# Minibinder design against a gammaproteobacterial porin

The target is a porin family protein from Gammaproteobacteria.

Target sequence: MRNKKVKTIRILSMVITSLLVSVHQPVFAQPNNVGMSLGIGSMHVDDAASNDETNTSWTGAIEYERRFYPSFAVKVSGHMGNASSVKTKEIGEATTSERDVDYKAISLSAVGYYALSQNHELYLSAGVNGNNVKMDPKSGTSTDKDGVGYTVQAGWQYHFNKRTALQVSMQRLGLEDIDINTANIGVTVSF

Starting binder sequence: DDEDREDLLEAVRIMLAALKIMKKIVEKAKEENEDNEDLKKVFKKMIEFLDGMLEIFSSIEEALQ

Co-folded model of the target and the binder:
């Protein structure tokens, strides 16, 4: 039987210590980051009544990140994108249905950084999102659903200077009834 | 406060330059893939997104000047 009071105290102590370390060690003189990214990849529609299907999808994102210390940041991102002519084939049928899928999401992520050198970092992020997914089939009823999902990202960041960095990454967005996997390029500006 | 505003203005100007470069890259990718209808649609949407972001950041720049 676990002692939740002790774990809560340890978690709070970790949070307070992280805040104090962030104030004490301004390794990044400009801890605020604004970023934009574009990605291209595939969308997979989760439908229990049909075989899986994918089509080319894109994502655009605007992001704000606060780097609390060299290895750790928290990021808020707005995402949007679509895939056209996403095909589904119902089990046991010869016909294919097509749909246009549009999505939007807001995510909150934790980001871990690992410095390879002075200008190169690897990073991993994981987070949760609130999302809206609209599906507009060629025939039939459109759907518009809200959901809660996840995001996972792994990438490389190159610092041109102390202000500007390039990001290259792979991202998975888990949304309501769809999954989106993209390769992304982005730019961040620090202040 | 004036120092903070000038820092943000510099950041916005850098982002505008980056967005213009990203748009040129996507426009070239679209041009090189004109025979692929799925990719053409994707690149068109990406350009529309970039144009929207350019408009937003330009408005922010004007407000900060």
């Amino acid at each position: 039987m676990r002692n939740k009071k002790v774990k809560t105290i340890r978690i709070l102590s970790m949070v307070i210590t992280s805040l104090l370390v962030s104030v004490h060690q301004p390794v990044f003189a400009q801890p605020n980051n604004v970023g934009m990214s574009l990605g291209i990849g595939s969308m997979h529609v989760d439908d229990a009544a049909s075989n899986d299907e994918t089509n080319t999808s894109w994502t655009g994102a605007i992001e704000y990140e606060r780097r609390f210390y060299p290895s750790f940041a928290v990021k808020v991102s707005g995402h949007m994108g679509n895939a056209s002519s996403v095909k589904t084939k119902e089990i046991g049928e010869a016909t294919t249905s097509e749909r246009d899928v549009d999505y939007k999401a807001i995510s909150l992520s934790a980001v871990g950084y690992y410095a390879l050198s002075q200008n190169h970092e690897l990073y991993l992020s994981a987070g949760v999102n609130g999302n809206n997914v609209k599906m507009d089939p060629k025939s039939g009823t459109s759907t518009d659903k809200d959901g809660v999902g996840y995001t996972v990202q792994a990438g490389w960041q190159y610092h041109f200077n102390k202000r500007t960095a390039l990001q290259v990454s792979m991202q998975r967005l888990g949304l309501e009834d769809i999954d989106i996997n993209t390769a992304n390029i982005g730019v961040t500006v620090s202040f | 406060d004036d120092e903070d505003r000038e820092d943000l203005l510099e950041a916005v100007r850098i982002m505008l330059a980056a967005l213009k470069i990203m748009k040129k890259i996507v426009e070239k990718a679209k041009e090189e893939n004109e025979d692929n209808e799925d990719l053409k649609k994707v690149f068109k949407k990406m350009i529309e997104f970039l144009d929207g972001m350019l408009e937003i950041f330009s408005s922010i720049e004007e407000a900060l000047q």

Everything said here about structure and binding comes from computational prediction, not measurement.

## Helix 2 and the target's W58

What happens with F49W, in the binder's second helix?

Result: The mutant finishes about level in the prediction, so the parent sequence stays. F49 lies across the target's M36, L38, W58, G60, A61 and M80. Tryptophan keeps all these and adds I62, suggesting room for a larger ring. Elsewhere, binder M15 gains target V189, while binder V42 loses target I40.

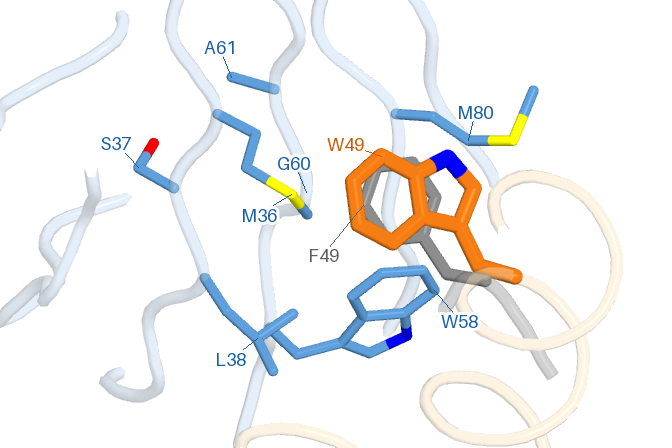
F49W near target M36, L38, W58 and M80, with the old side chain gray, the new one orange and target residues blue. Dashes in these pictures mark polar contacts in a single prediction; the description keeps to bonds found in a majority of the models.

What does K45I do, one turn back along that helix?

Result: It is expected to reduce affinity sharply. K45 rests against the target's W58, but the mutant cannot be placed reliably. Lysine can lay its long carbon chain along a ring and leave its charge in solvent, which short, branched isoleucine cannot imitate.

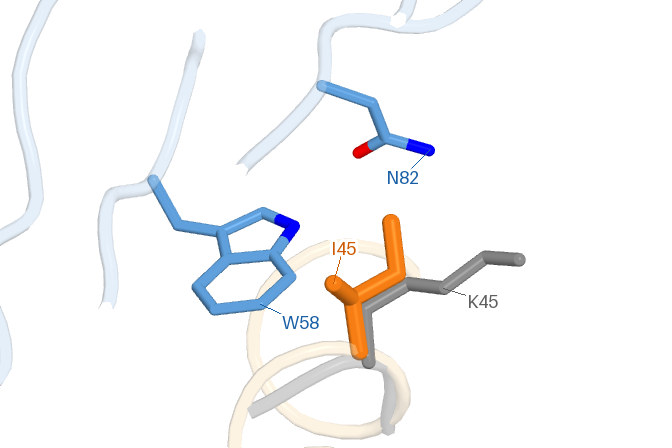
K45I, overlaid on the parent's pose, with target W58 and N82.

## Along helix 1

How does L8P fare near the start of the first helix?

Result: The mutant is less likely to bind, by the model. L8 touches the target's F191, whereas proline holds no consistent contact. Binder I56 now meets target I9, outside the original site, so the pose seems to shift. Proline lacks a backbone NH and may disturb the helix.

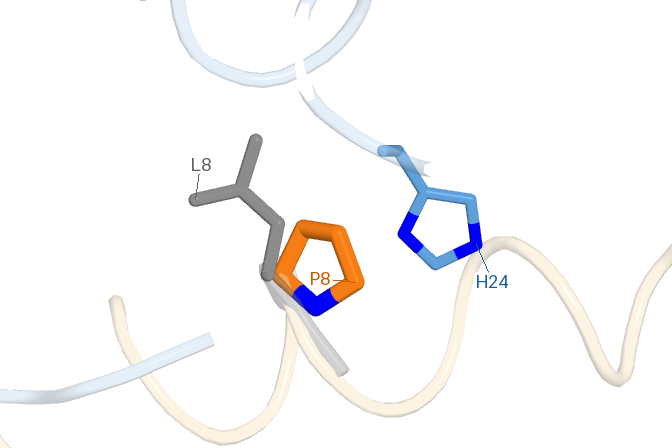
L8P with target H24, the parent overlaid on the mutant's pose.

What about V26A, toward the other end of helix 1?

Result: It comes out far behind in the prediction. V26 only grazes the target's L38, yet with alanine the model finds no dependable binding mode. So faint a contact doesn't explain this; valine may help hold the binder's helices together.

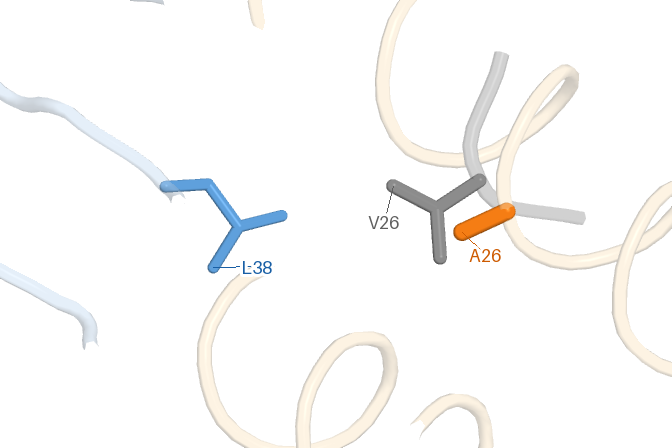
V26A beside target L38.

What follows from A11E, which adds a negative charge to helix 1?

Result: A large drop in affinity is predicted. A11 sits against the target's V189, and the mutant's placement is uncertain. Glutamate probably brings too much bulk and charge to a close, nonpolar contact.

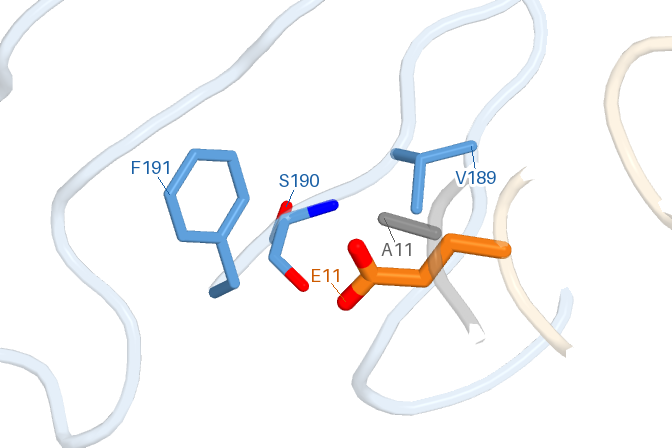
A11E with target V189, S190 and F191.

## The target-facing side of helix 2

How does an aromatic ring do at position 45, with K45F?

Result: By the model, this mutant is much less likely to bind. Lysine's contact with target W58 gives way to no trustworthy complex, although two rings could in principle stack. Both hydrophobic replacements fare badly, so lysine's flexibility or charge may matter.

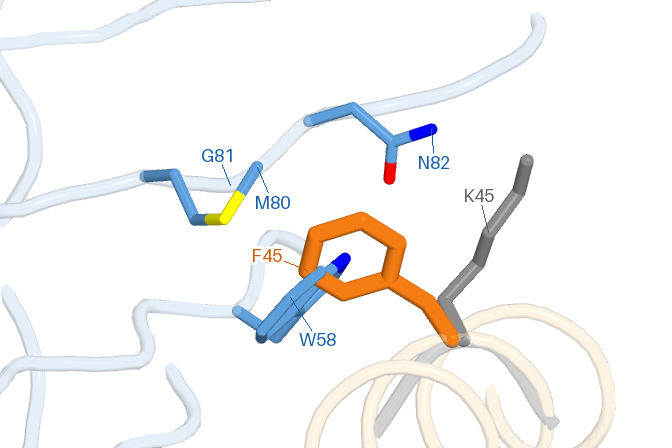
K45F, overlaid on the parent's pose, with target W58, M80 and N82.

And next door, what is the effect of M46I?

Result: The replacement is expected to reduce affinity greatly. M46 reaches the target's L38 and W58, while the isoleucine mutant has no well-defined position on the target. Both side chains are hydrophobic, so shape is the likelier cause: isoleucine branches right beside the backbone and reaches less far.

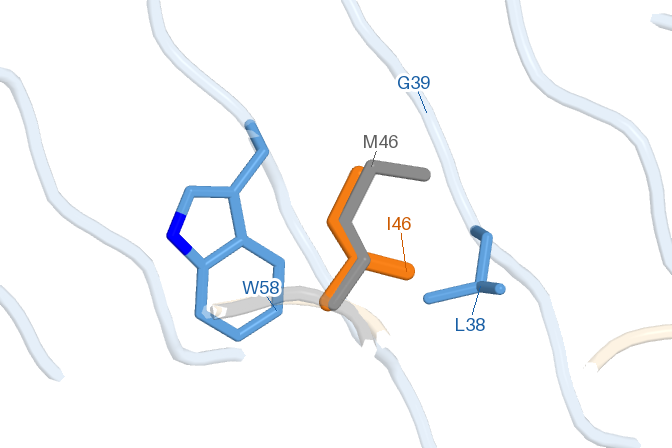
M46I, overlaid on the parent's pose, with target L38, G39 and W58.

What does adding a hydroxyl do in F57Y?

Result: The mutant comes out behind in the prediction. F57 nestles against the target's V34 and I62, but tyrosine merely brushes V34. Binder L8 also loses target F191, and binder F49 loses target A61. A polar group may sit poorly on this greasy patch.

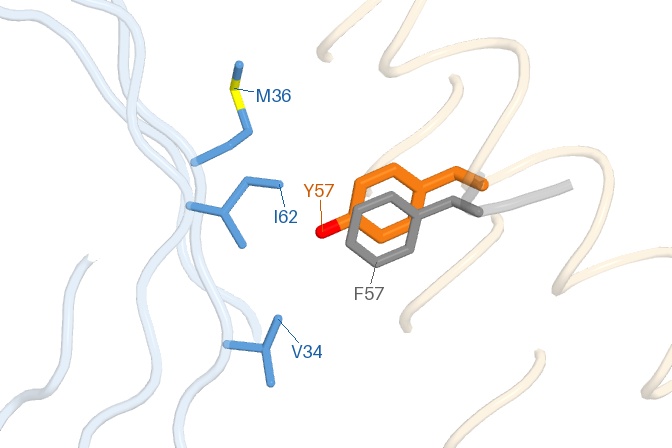
F57Y with target V34, M36 and I62.

Where does F49P leave the design?

Result: It falls far behind in the prediction. F49's broad contact, spanning target M36, L38, W58 and M80, is replaced by no credible docking. Proline removes the ring and probably kinks the helix too, and this mutant cannot separate those effects.

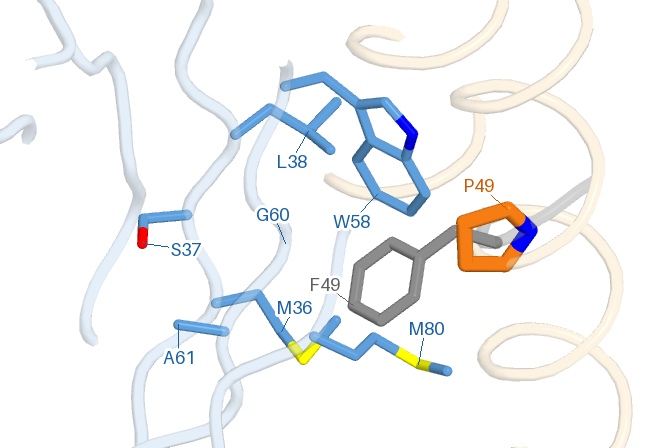
F49P, overlaid on the parent's pose, with target M36, L38, W58 and M80.

## Both helices over the target's strands

What happens with M15K, in the middle of helix 1?

Result: Binding becomes much less likely, by the model. M15 covers the target's V34, G35 and M36, and the lysine mutant yields no reliable complex. The side chains are similar in length, so the likely cost is burying a charge against nonpolar residues.

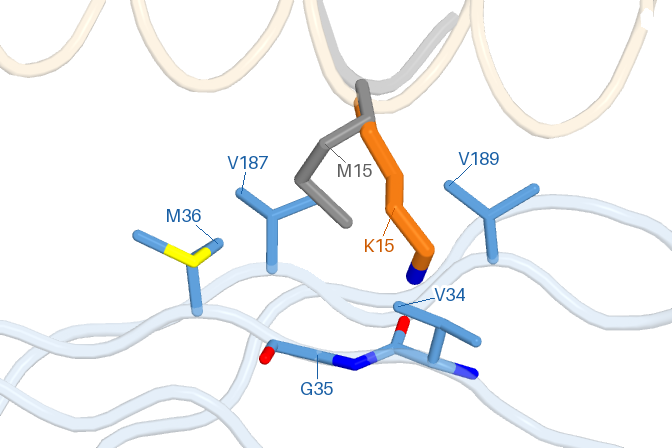
M15K, overlaid on the parent's pose, with target V34, G35, M36, V187 and V189.

How does an aliphatic side chain compare in F49L?

Result: Predicted affinity drops steeply. Leucine is hydrophobic and favors helices, yet the model cannot settle on how this mutant binds. F49 extends over the target's G60, where the absence of a side chain leaves room. Since only tryptophan matches it among the replacements tried, a large, flat ring appears necessary.

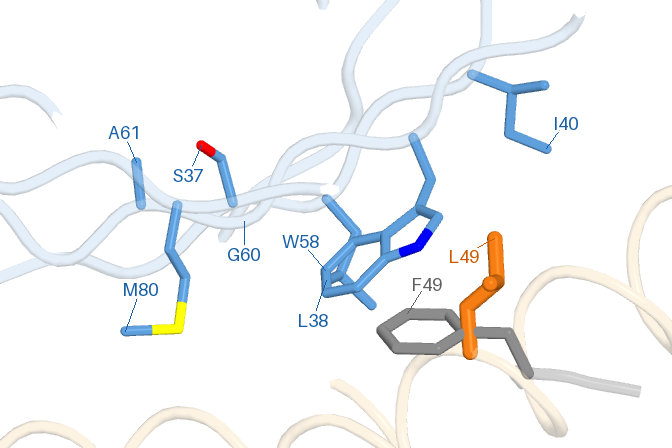
F49L with target L38, W58, G60 and M80.

What comes of L50Q, a polar replacement one residue along?

Result: It is expected to reduce affinity. Glutamine still touches the target's L38, as leucine does, but probably makes a poorer partner for it. Other contacts rearrange: binder I14 trades target V189 for T164, and binder L8 and V42 lose target F191 and I40, respectively. Binder D7 and L39 settle against target R163 and T56.

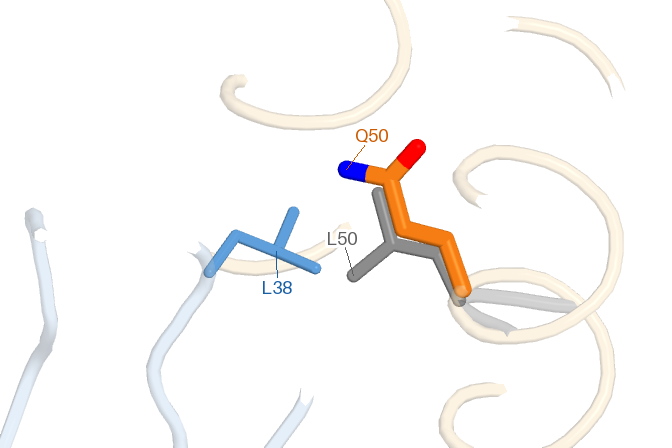
L50Q beside target L38.

What does a positive charge do at position 11, with A11K?

Result: This mutant lands far behind in the prediction. Alanine's snug contact with target V189 gives way to an unresolved placement. As glutamate does equally badly, the problem seems to be size or charge of either sign.

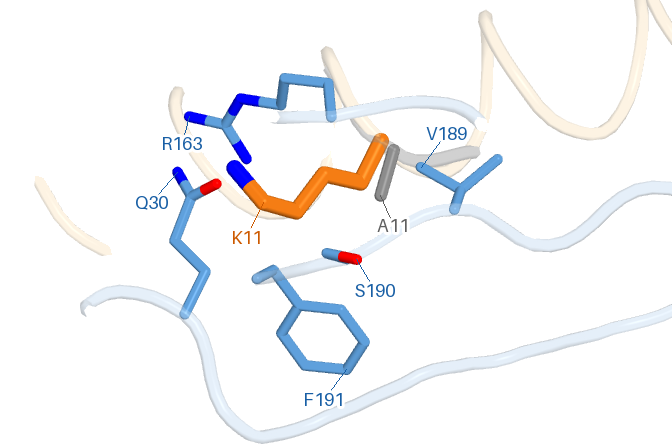
A11K, overlaid on the parent's pose, with target R163, V189 and F191.

How does the imidazole ring of M46H fare?

Result: It is expected to enhance affinity greatly, and the mutant becomes the parent sequence. Histidine keeps methionine's contacts with target L38 and W58 and adds a hydrogen bond to the backbone of target G39. Glycine leaves that backbone accessible, and the bond plausibly anchors the helix in a way neither methionine nor isoleucine can. Meanwhile, binder A11 moves from target V189 to F191, binder M15 gains V189, and binder D38 takes over from V42 at target T56.

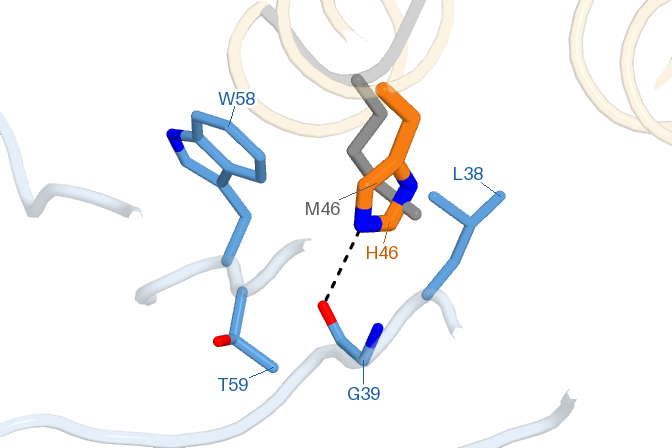
M46H with target L38, G39, W58 and T59.

With H46 in place, what does A18L do in helix 1?

Result: The mutant comes out ahead in the prediction and is the new parent sequence, carrying both replacements. Alanine and leucine each contact the target's V187, but leucine offers more hydrophobic surface and probably fills the space better. Binder M22 now reaches V187 as well.

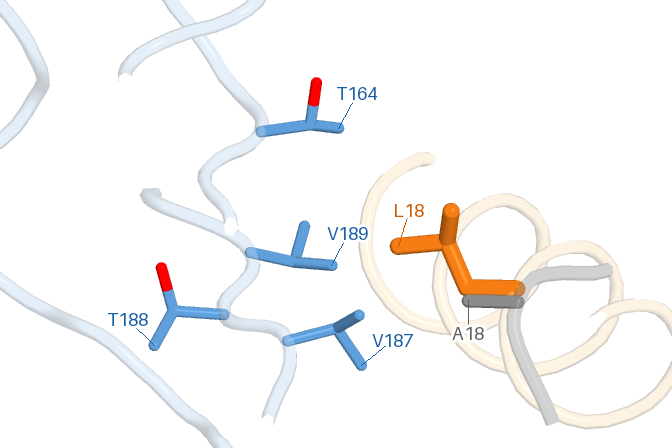
A18L with target T164, V187 and V189.

## The edges of the interface

What is the effect of trimming a side chain with V42A?

Result: Expected affinity is essentially unchanged, and the parent sequence is kept. V42 touches the target's I40 and W58, while alanine retains only I40. Binder L39 also closes in on I40, which may make up the difference.

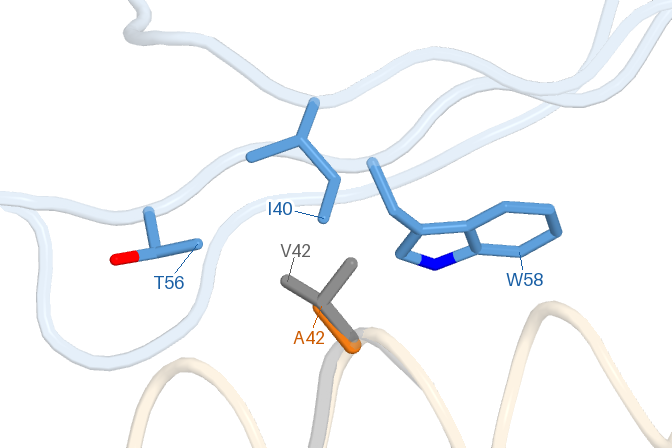
V42A with target I40, T56 and W58, the parent overlaid on the mutant's pose.

How does F57H fare, toward the far end of helix 2?

Result: The model rates this mutant less likely to bind. Histidine gives up phenylalanine's contacts with target V34 and I62 and only skims M36. As with tyrosine, a more polar ring seems ill suited to this hydrophobic spot.

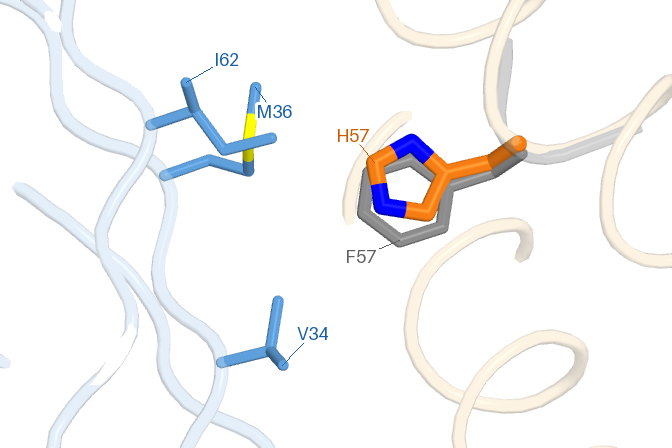
F57H with target V34, M36 and I62.

What does L39M change at the start of helix 2?

Result: It comes out about even in the prediction, so the parent sequence stands. Leucine makes only glancing contact with the target's I40, and methionine lies more fully against it. Extra contact at this rim apparently counts for little.

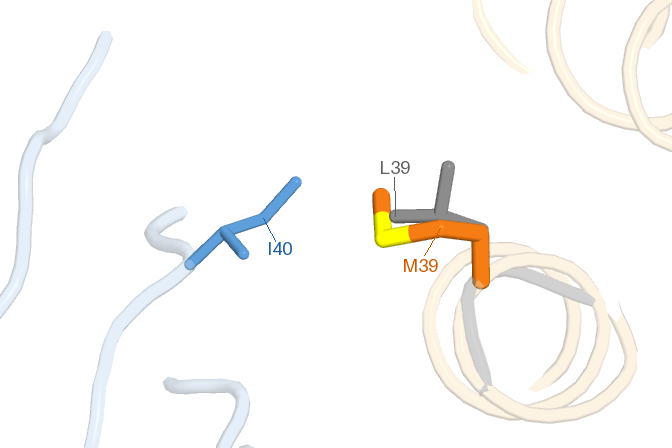
L39M beside target I40, the parent overlaid on the mutant's pose.

## What this target wants

The best design carries M46H and A18L. It is far ahead of the starting binder in the prediction, and its interface is modelled with confidence.

Final binder sequence: DDEDREDLLEAVRIMLALLKIMKKIVEKAKEENEDNEDLKKVFKKHIEFLDGMLEIFSSIEEALQ

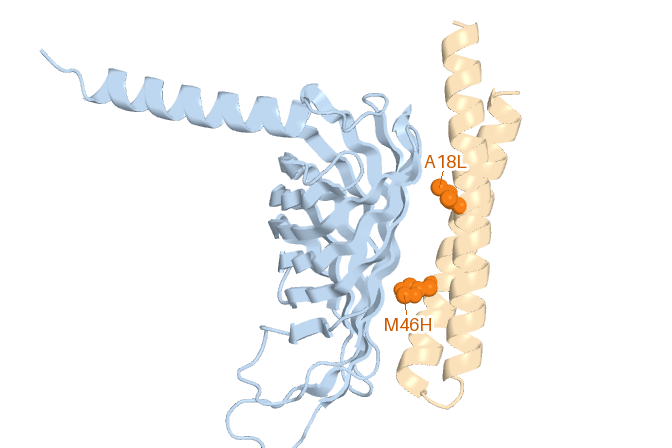
The final complex, with the target pale blue, the binder pale orange and the side chains that differ from the start as orange spheres.

The predictions favor two helices laying mostly hydrophobic side chains across the target's strands. On binder helix 2, they favor a large aromatic ring at 49, phenylalanine or tryptophan, over the patch around target L38, W58 and G60. Histidine at 46 pairs nonpolar contact with a hydrogen bond to the target's G39 backbone. Lysine is preferred at 45, along target W58, leucine at 50, against L38, and phenylalanine at 57, against V34 and I62.

On binder helix 1, the model favors leucine at 8 and a small alanine at 11, both near target F191, methionine at 15, and leucine at 18 against target V187. Binder V26 is worth keeping despite its slight contact. Binder D7 and E10 form salt bridges with target R163, though no mutant tests their value. Positions 39 and 42 tolerate the modest changes tried.

The predictions argue against charge at binder positions 11 and 15, more polar side chains at 50 and 57, and proline within the helices. Hydrophobicity alone is no guide either: isoleucine at 45 or 46, phenylalanine at 45 and leucine at 49 are all expected to weaken binding greatly.